# Mutations in a nanobody directed at probable cold shock protein A

The target was probable cold shock protein A, from bacteria.

Target sequence: MAQGIVKWFNSEKGFGFIEPEEGGADVIVHYTSIEGNGFRTLEENQRVEFDVVSGDRGLQARNVRLV

Starting nanobody, numbered sequentially along the chain: QVQLQESGGGLVQAGGSLRLSCAASGNTSGLTIMGWYRQAPGKERELVASITSLGLTSYADSVKGRFTISRDNAKNTVYLQMNSLKPEDTAVYYCAALLERRGPTTGRRTTGDVYWGQGTQVTVSS

The two are predicted to dock like this:
């Protein structure tokens, strides 16, 4: 369980990056990993909570939710 | 301003099909996501399906495999094909659209406007 700030998110392409609060590499977030009952999108500078997993293209966020 | 006009709701027997349509009019540049929410009596409004202008889709787990969302960008119209309907699909279905505007930074989303239709009733009888 990690927290970070949304660096940017492109709603049309369905992905973006989260800057982890503890530092390290940015974590990619795909729209399919965003939790909630609404549109699968994020805004720049939103604070989020997420799990980190390793993927083929580096670190990926899972179970992303606003805090 | 964006106006959303829904059509296609009604009464249908379980196992049947309906197709909802929602046309957007007005200042429609910047509509990045369109979709359908529903609200059953006594329940919170929930996203049913959404589609981006680039064709990325999302579905609620309860409708996967039965509902299909599609979008005609030239007409600014979104469709929801609802197959194998169940009584638990009974709800008011609302068209919704997210207007995003380019902010001063690349990819920055302004506090966006979510536009809502007036809703169309779908009733599925057993």
């Amino acid at each position: 369980m990690a927290q970070g700030i949304v660096k940017w998110f492109n709603s049309e392409k369905g992905f973006g990056f989260i800057e982890p609060e503890e530092g390290g590499a940015d974590v990619i977030v795909h729209y399919t990993s965003i939790e909630g009952n609404g549109f699968r999108t994020l805004e720049e500078n939103q604070r989020v909570e997420f799990d980190v997993v390793s993927g083929d293209r580096g670190l990926q966020a899972r179970n992303v939710r606003l805090v | 301003q964006v106006q959303l006009q829904e059509s296609g709701g009604g009464l249908v027997q379980a196992g049947g099909s309906l197709r909802l349509s929602c046309a957007a009019s007005g200042n429609t540049s910047g509509l990045t996501i369109m979709g359908w929410y529903r609200q059953a009596p006594g329940k919170e409004r929930e996203l049913v399906a959404s589609i981006t202008s680039l064709g990325l889709t999302s579905y609620a787990d309860s409708v996967k495999g039965r509902f299909t969302i599609s979008r005609d960008n030239a007409k600014n119209t979104v469709y929801l094909q609802m197959n194998s309907l169940k009584p638990e699909d009974t709800a008011v279905y609302y068209c919704a659209a997210l207007l995003e505007r380019r902010g001063p930074t690349t990819g920055r989303r302004t506090t966006g406007d979510v536009y809502w239709g007036q809703g169309t009733q779908v009733t599925v009888s057993s």

All structures and changes in binding were predicted, not measured.

## S53Y/L98I

In the starting binder, S53 in CDR2 hydrogen-bonded to target E12, and L98 in CDR3 lay against target F39. With S53Y/L98I in place, predicted binding was weaker than for the starting design, which remained the running best. The variant could not be placed reliably on the target. Tyrosine may have been too large for the serine's site, or isoleucine may have fitted F39 less well.

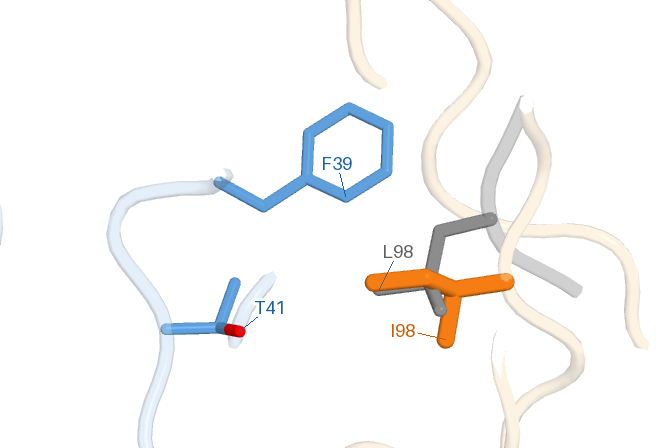
L98I beside target F39 and T41, with the old side chain in gray, the new one in orange and target residues in blue. In every panel, a dashed line is a polar contact in that particular model; the text counts only contacts that most of the models share.

## M34I/T52Q/L54R

Binder M34 in CDR1 only grazed target F39. In CDR2, T52 hydrogen-bonded to the backbone of target E12, and L54 rested on E12 and K13. With M34I/T52Q/L54R, the binder's hold was predicted to loosen greatly. No dependable binding geometry emerged. The longer glutamine may have disrupted the backbone bond, and arginine would have brought positive charge near target K13.

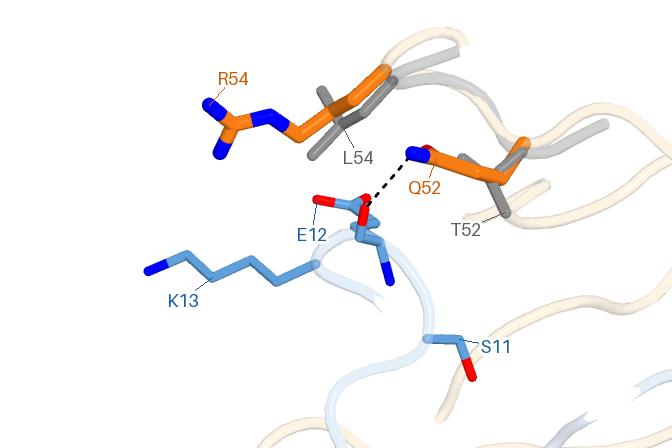
T52Q and L54R with target S11, E12 and K13.

## S53K/L54Y/L56G

These mutations all fell in CDR2, where S53 bonded to target E12, L54 contacted target E12 and K13, and L56 met target K13 and Y31. Predicted binding deteriorated sharply versus the running best, and the variant's position was uncertain. Glycine would have removed the side chain covering K13 and Y31, a plausible cost that could not be separated from the other mutations.

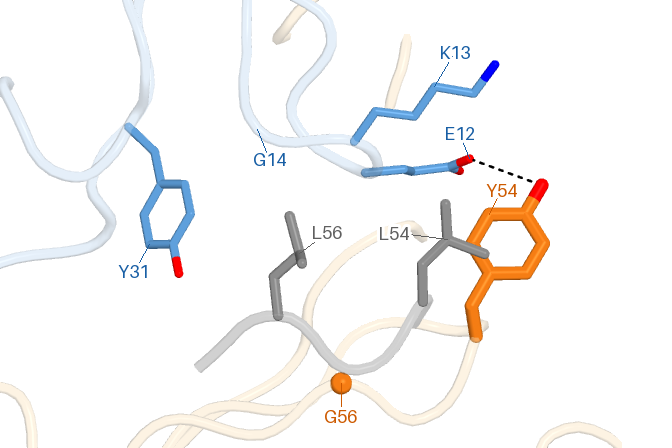
L54Y and L56G with target E12, K13, G14 and Y31.

## L54F

Binder L54, which lay against target E12 and K13, was next changed alone. With L54F in place, predicted binding was stronger than for the running best, and the mutation was carried forward. Phenylalanine kept the same partners. Glutamate and lysine both have nonpolar carbons behind their charged tips, and a broad ring may have covered these better than leucine did.

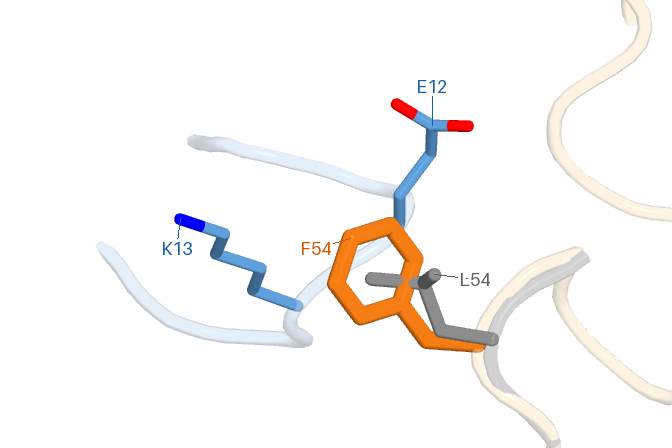
L54F with target E12 and K13.

## T32S/S53G/E100L

Target E12 had binder T32 of CDR1 resting against it, S53 hydrogen-bonded to it, and the like-charged E100 of CDR3 nearby. With T32S/S53G/E100L, the modelled hold on the target loosened. All three new residues only brushed E12, with S32 and L100 also skimming target S11. Binder T105 gained contact with target E44, while framework L47 lost its backbone hydrogen bond with target N37. Any relief of charge repulsion was apparently outweighed by the lost contacts.

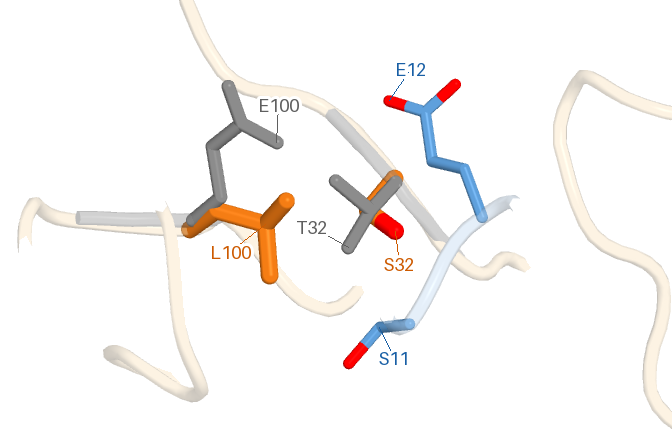
T32S and E100L with target S11 and E12.

## P104G

P104, in the binder's CDR3, made no persistent contact with the target. Predicted binding improved over the running best with P104G, which was retained. Glycine made no lasting contact either, so the contacts did not explain the gain. Replacing a rigid proline may have let the loop settle more comfortably.

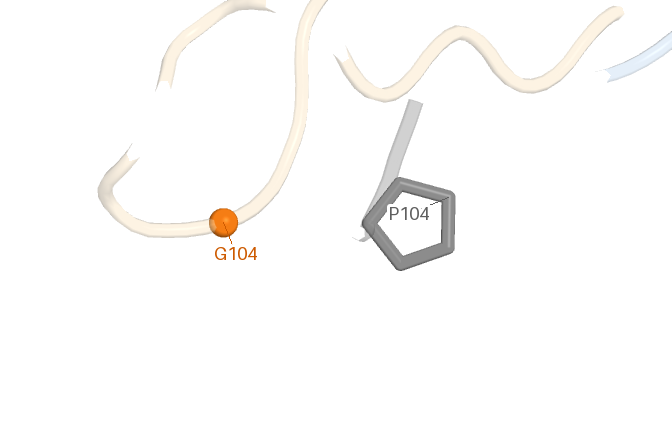
P104G, with the old binder superimposed on the new pose and no target residue near enough to draw.

## G30S

Binder G30 in CDR1 likewise had no stable partner on the target. With G30S in place, computed binding was far weaker than for the running best. Serine gained no partner, and binder E100 lost its hydrogen bond to target S11. Glycine permits backbone angles that other residues disfavor, so the cost may have arisen indirectly through loop shape.

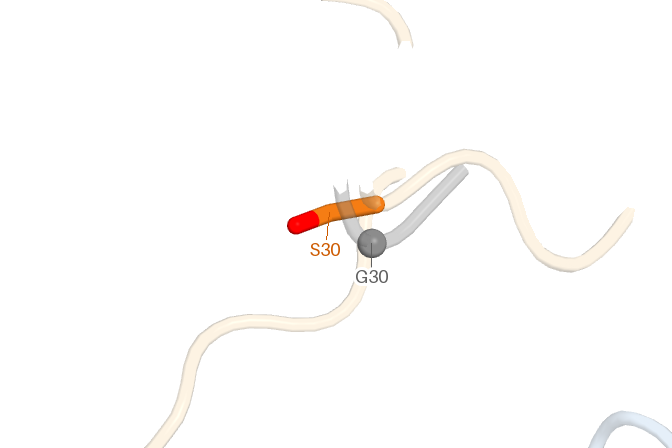
G30S, with no target residue near enough to draw.

## I33T

Binder I33 in CDR1 sat against target F39. With I33T, the predicted hold loosened markedly. Threonine still reached F39, and binder R108 gained contact with target E44. The likely cost lay in the quality of the packing, since a smaller side chain bearing a hydroxyl offers an aromatic ring less nonpolar surface.

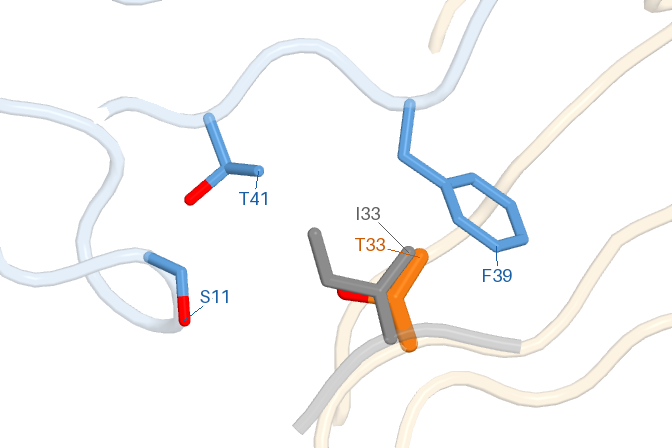
I33T with target S11, F39 and T41.

## T52R

Binder T52 lay against target E12 and hydrogen-bonded to its backbone. Modelled binding deteriorated greatly with T52R. Arginine bonded to the backbones of target S11, F39 and R40 and contacted E12 and Y31, but the E12 backbone bond disappeared, as did that between binder L47 and target N37. Despite its new bonds, the long, charged side chain probably crowded a site suited to a short one.

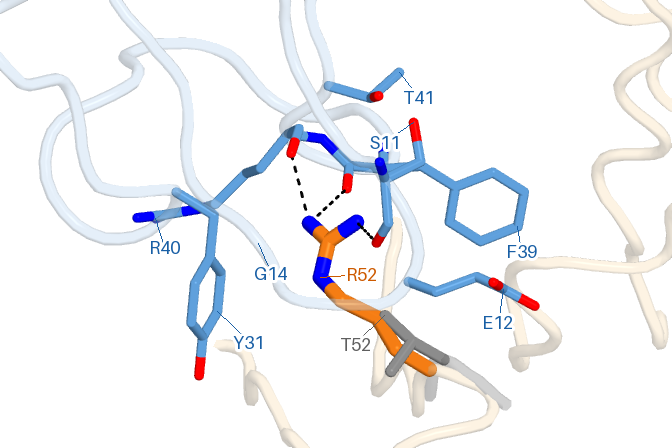
T52R with target S11, E12, G14, Y31, F39, R40 and T41.

## T32R/S53N/A96E

Binder T32 contacted target E12, S53 hydrogen-bonded to it, and A96 in CDR3 adjoined target F39. With T32R/S53N/A96E in place, predicted binding was far weaker than for the running best. No trustworthy model of the complex resulted. Burying a carboxylate beside the F39 ring would be costly, although the larger residues near E12 could also have contributed.

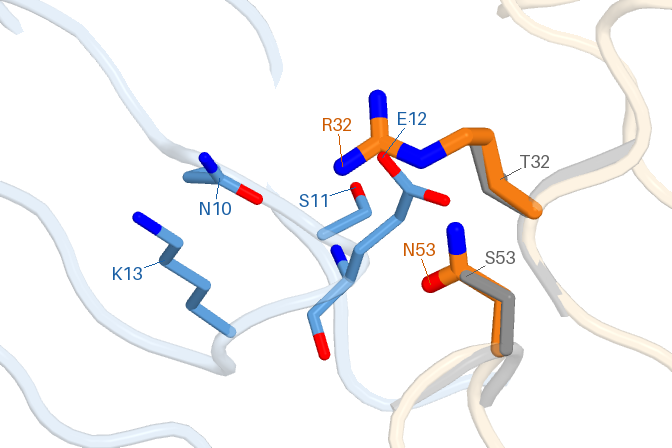
T32R and S53N, overlaid on the earlier design's pose, with target N10, S11, E12 and K13.

## S58G

Binder S58 in CDR2 made only glancing contact with target R40. With S58G, the computed hold on the target loosened. Position 58 no longer engaged the target, and the bond between binder L47 and target N37 was lost, although the backbone of binder G112 gained a hydrogen bond to target E43. Glycine may have left this stretch of CDR2 too flexible.

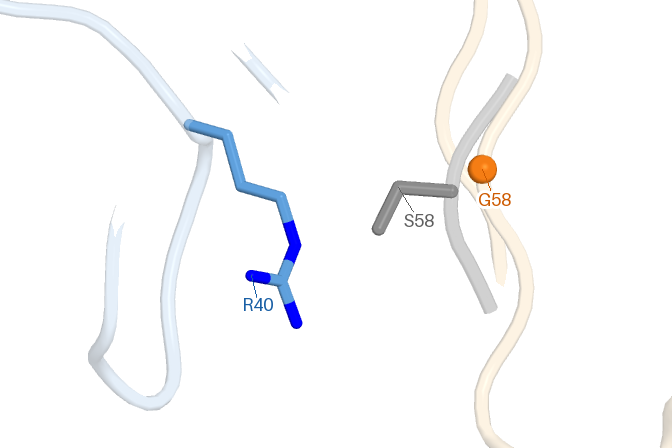
S58G with target R40.

## I33L/T57D/A97P

Binder I33 pressed against target F39, A97 in CDR3 scarcely reached it, and the backbone of T57 in CDR2 hydrogen-bonded to target Y31. Predicted binding fell far below that of the running best with I33L/T57D/A97P. The variant's contacts could not be assigned. Proline may have distorted the backbone between binder A96 and L98, both partners of F39, but its effect was not isolated.

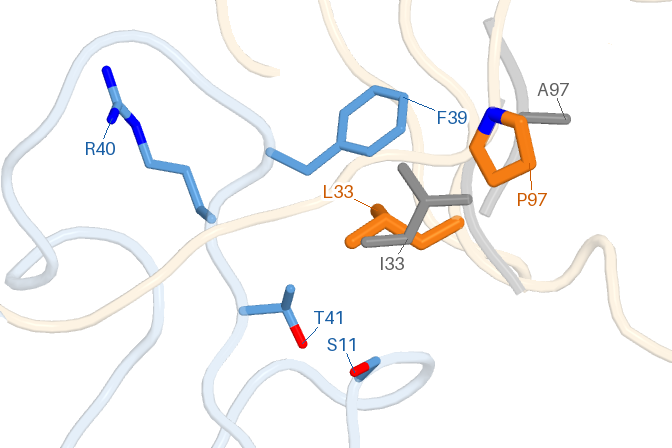
I33L and A97P, overlaid on the earlier design's pose, with target S11, F39, R40 and T41.

## A96P

The small binder residue A96 lay against target F39. With A96P in place, modelled binding was much weaker than for the running best. Proline still met F39, but in the framework Y37 lost contact with target G38 and L47 lost its bond to target N37. Proline restricts the backbone and lacks an amide hydrogen, which may have shifted the surface receiving this target loop.

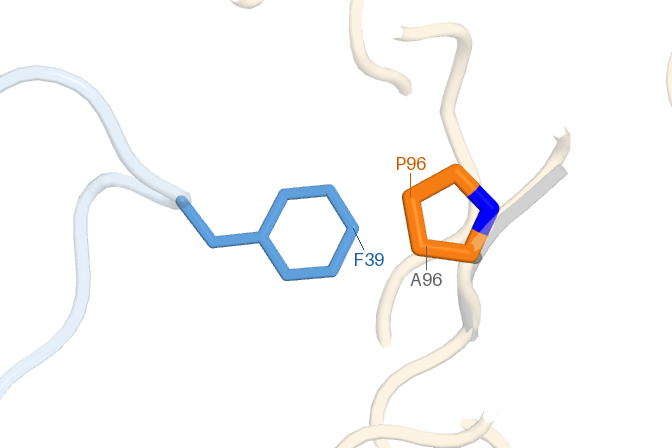
A96P with target F39.

## A97D

Binder A97 had only marginal contact with target F39. With A97D, the binder's hold was predicted to loosen severely, and no reliable arrangement of the complex was found. Because its neighbors on both sides faced F39, residue 97 may have pointed into the nanobody, where a charge would be poorly tolerated.

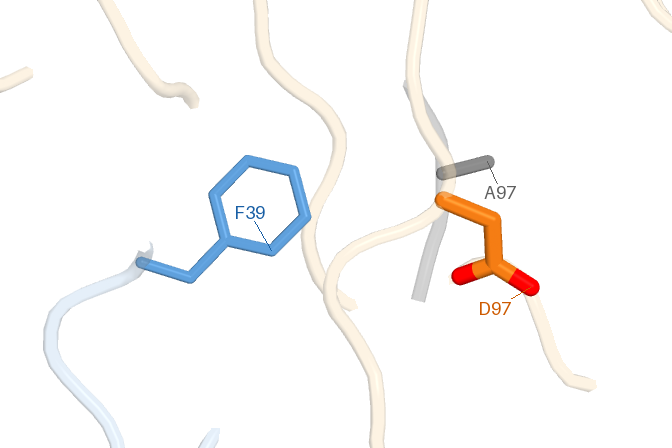
A97D, overlaid on the earlier design's pose, with target F39.

## S58L/G112R

Binder S58 grazed target R40, and G112 in CDR3 grazed target E43. Predicted binding improved with S58L/G112R, and this variant became the running best. L58 lay against target Y31 and R40. R112 contacted target T41 and E43, formed a salt bridge with E43, and hydrogen-bonded to S11, T41 and the L42 backbone. Together, the longer side chains apparently more than offset the loss of the bond between binder L47 and target N37.

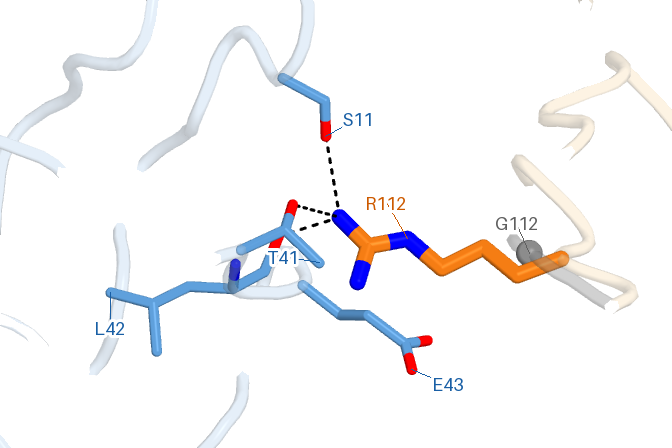
G112R with target S11, T41, L42 and E43.

## S50V/T57L/R112Y

Binder S50 in CDR2 adjoined target F39, the T57 backbone bonded to target Y31, and R112 engaged target S11, T41, L42 and E43. With S50V/T57L/R112Y in place, computed binding was far weaker than for the running best. The binding geometry was unresolved. Tyrosine could not have preserved the salt bridge, and valine may have crowded F39, but the mutations' shares were unknown.

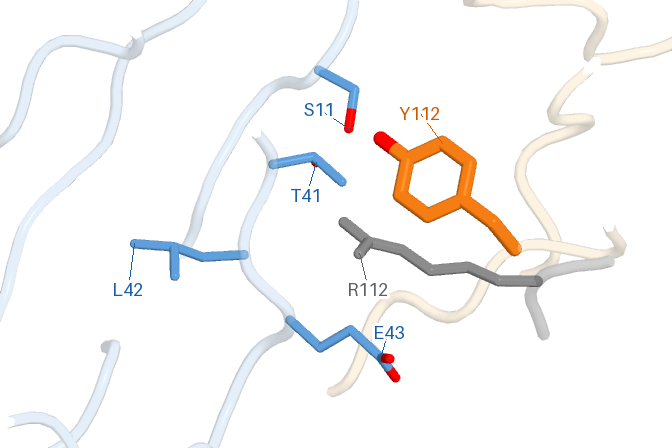
R112Y, overlaid on the earlier design's pose, with target S11, T41, L42 and E43.

## L58I/R109Y/T110E

Binder L58 contacted target Y31 and R40, whereas R109 and T110 in CDR3 had no regular target partners. With L58I/R109Y/T110E, the predicted hold tightened, and all three mutations were kept. I58 retained leucine's partners, Y109 settled against target E43, and E110 remained unengaged. Binder I33 also reached target S11 and T41, and L47 regained its bond to target N37. This suggested better overall seating, which could not be credited to any one mutation.

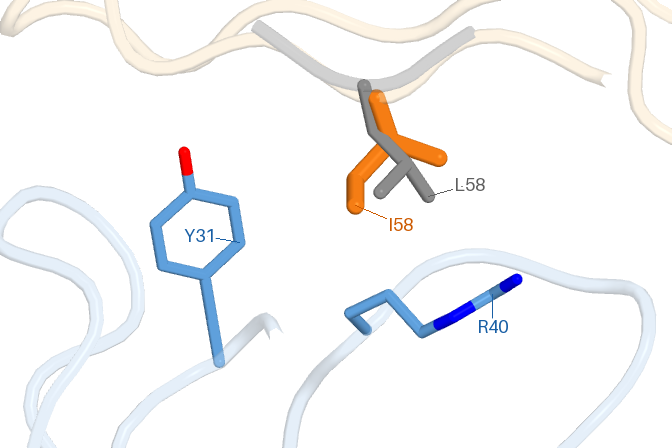
L58I with target Y31 and R40.

## R112Q

Binder R112 hydrogen-bonded to target T41 and the L42 backbone, and lay against E43 in a salt bridge. Predicted binding deteriorated versus the running best with R112Q. Glutamine kept the hydrogen bonds and the E43 contact but not the salt bridge, suggesting that the charge mattered. Binder I33 also lost contact with target S11 and T41, as did binder Y109 with E43.

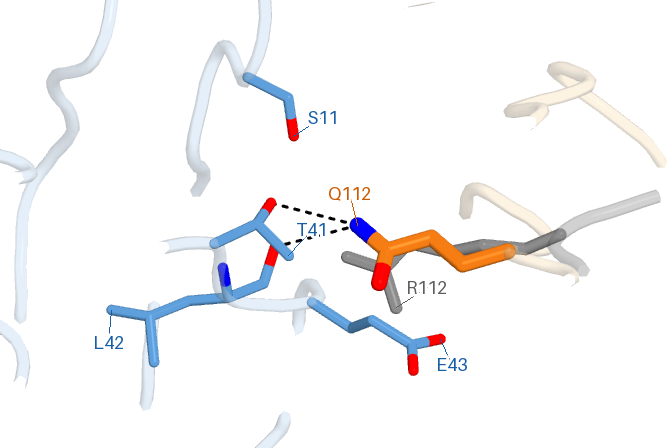
R112Q with target S11, T41, L42 and E43.

## T32P/L56D/L98M

Binder T32 rested on target E12, L56 on target K13 and Y31, and L98 on target F39 and T41. With T32P/L56D/L98M in place, predicted binding was far weaker than for the running best. The variant had no well-defined placement. Proline may have bent CDR1, while aspartate would have removed nonpolar surface beside Y31, though neither was tested alone.

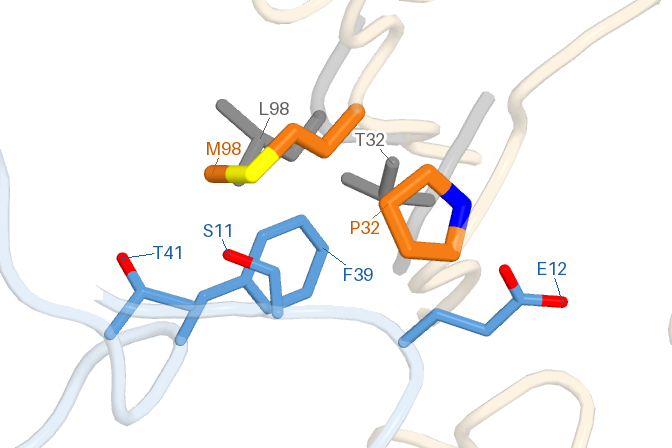
L98M and T32P with target S11, E12, F39 and T41.

## L54F/S58I/P104G/R109Y/T110E/G112R

The overall best design combined these mutations. It was predicted to bind far better than the starting nanobody, and its interface was modelled with confidence.

Its sequence was: QVQLQESGGGLVQAGGSLRLSCAASGNTSGLTIMGWYRQAPGKERELVASITSFGLTIYADSVKGRFTISRDNAKNTVYLQMNSLKPEDTAVYYCAALLERRGGTTGRYETRDVYWGQGTQVTVSS

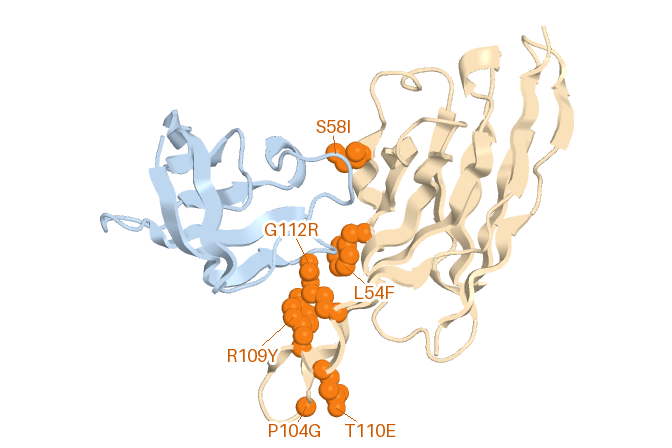
The whole final complex, with the target in pale blue, the binder in pale orange and side chains differing from the start as orange spheres.

## What the predictions favored

The predictions favored a close, largely nonpolar fit around target F39, supplied by binder I33, Y37, L47, S50, A96 and L98. Isoleucine was preferred to threonine at 33, and alanine to proline at 96. Around target E12 and K13, they favored short hydrogen-bonding residues at binder 52 and 53, supported by T32, with an aromatic ring at 54. Aliphatic residues at 56 and 58 covered target Y31, which also bonded to the backbone of binder T57. Target E43 was best served by a long, positively charged residue at binder 112, accompanied by Y109. Several of these preferences rested only on modelled contacts or combined mutations.

The predictions argued against arginine at binder 52, polarity at 33, proline or acidic residues at 96 and 97, and glycine at 58. Away from the contact surface, they favored glycine at 30 and 104, probably for the loop shapes it allowed.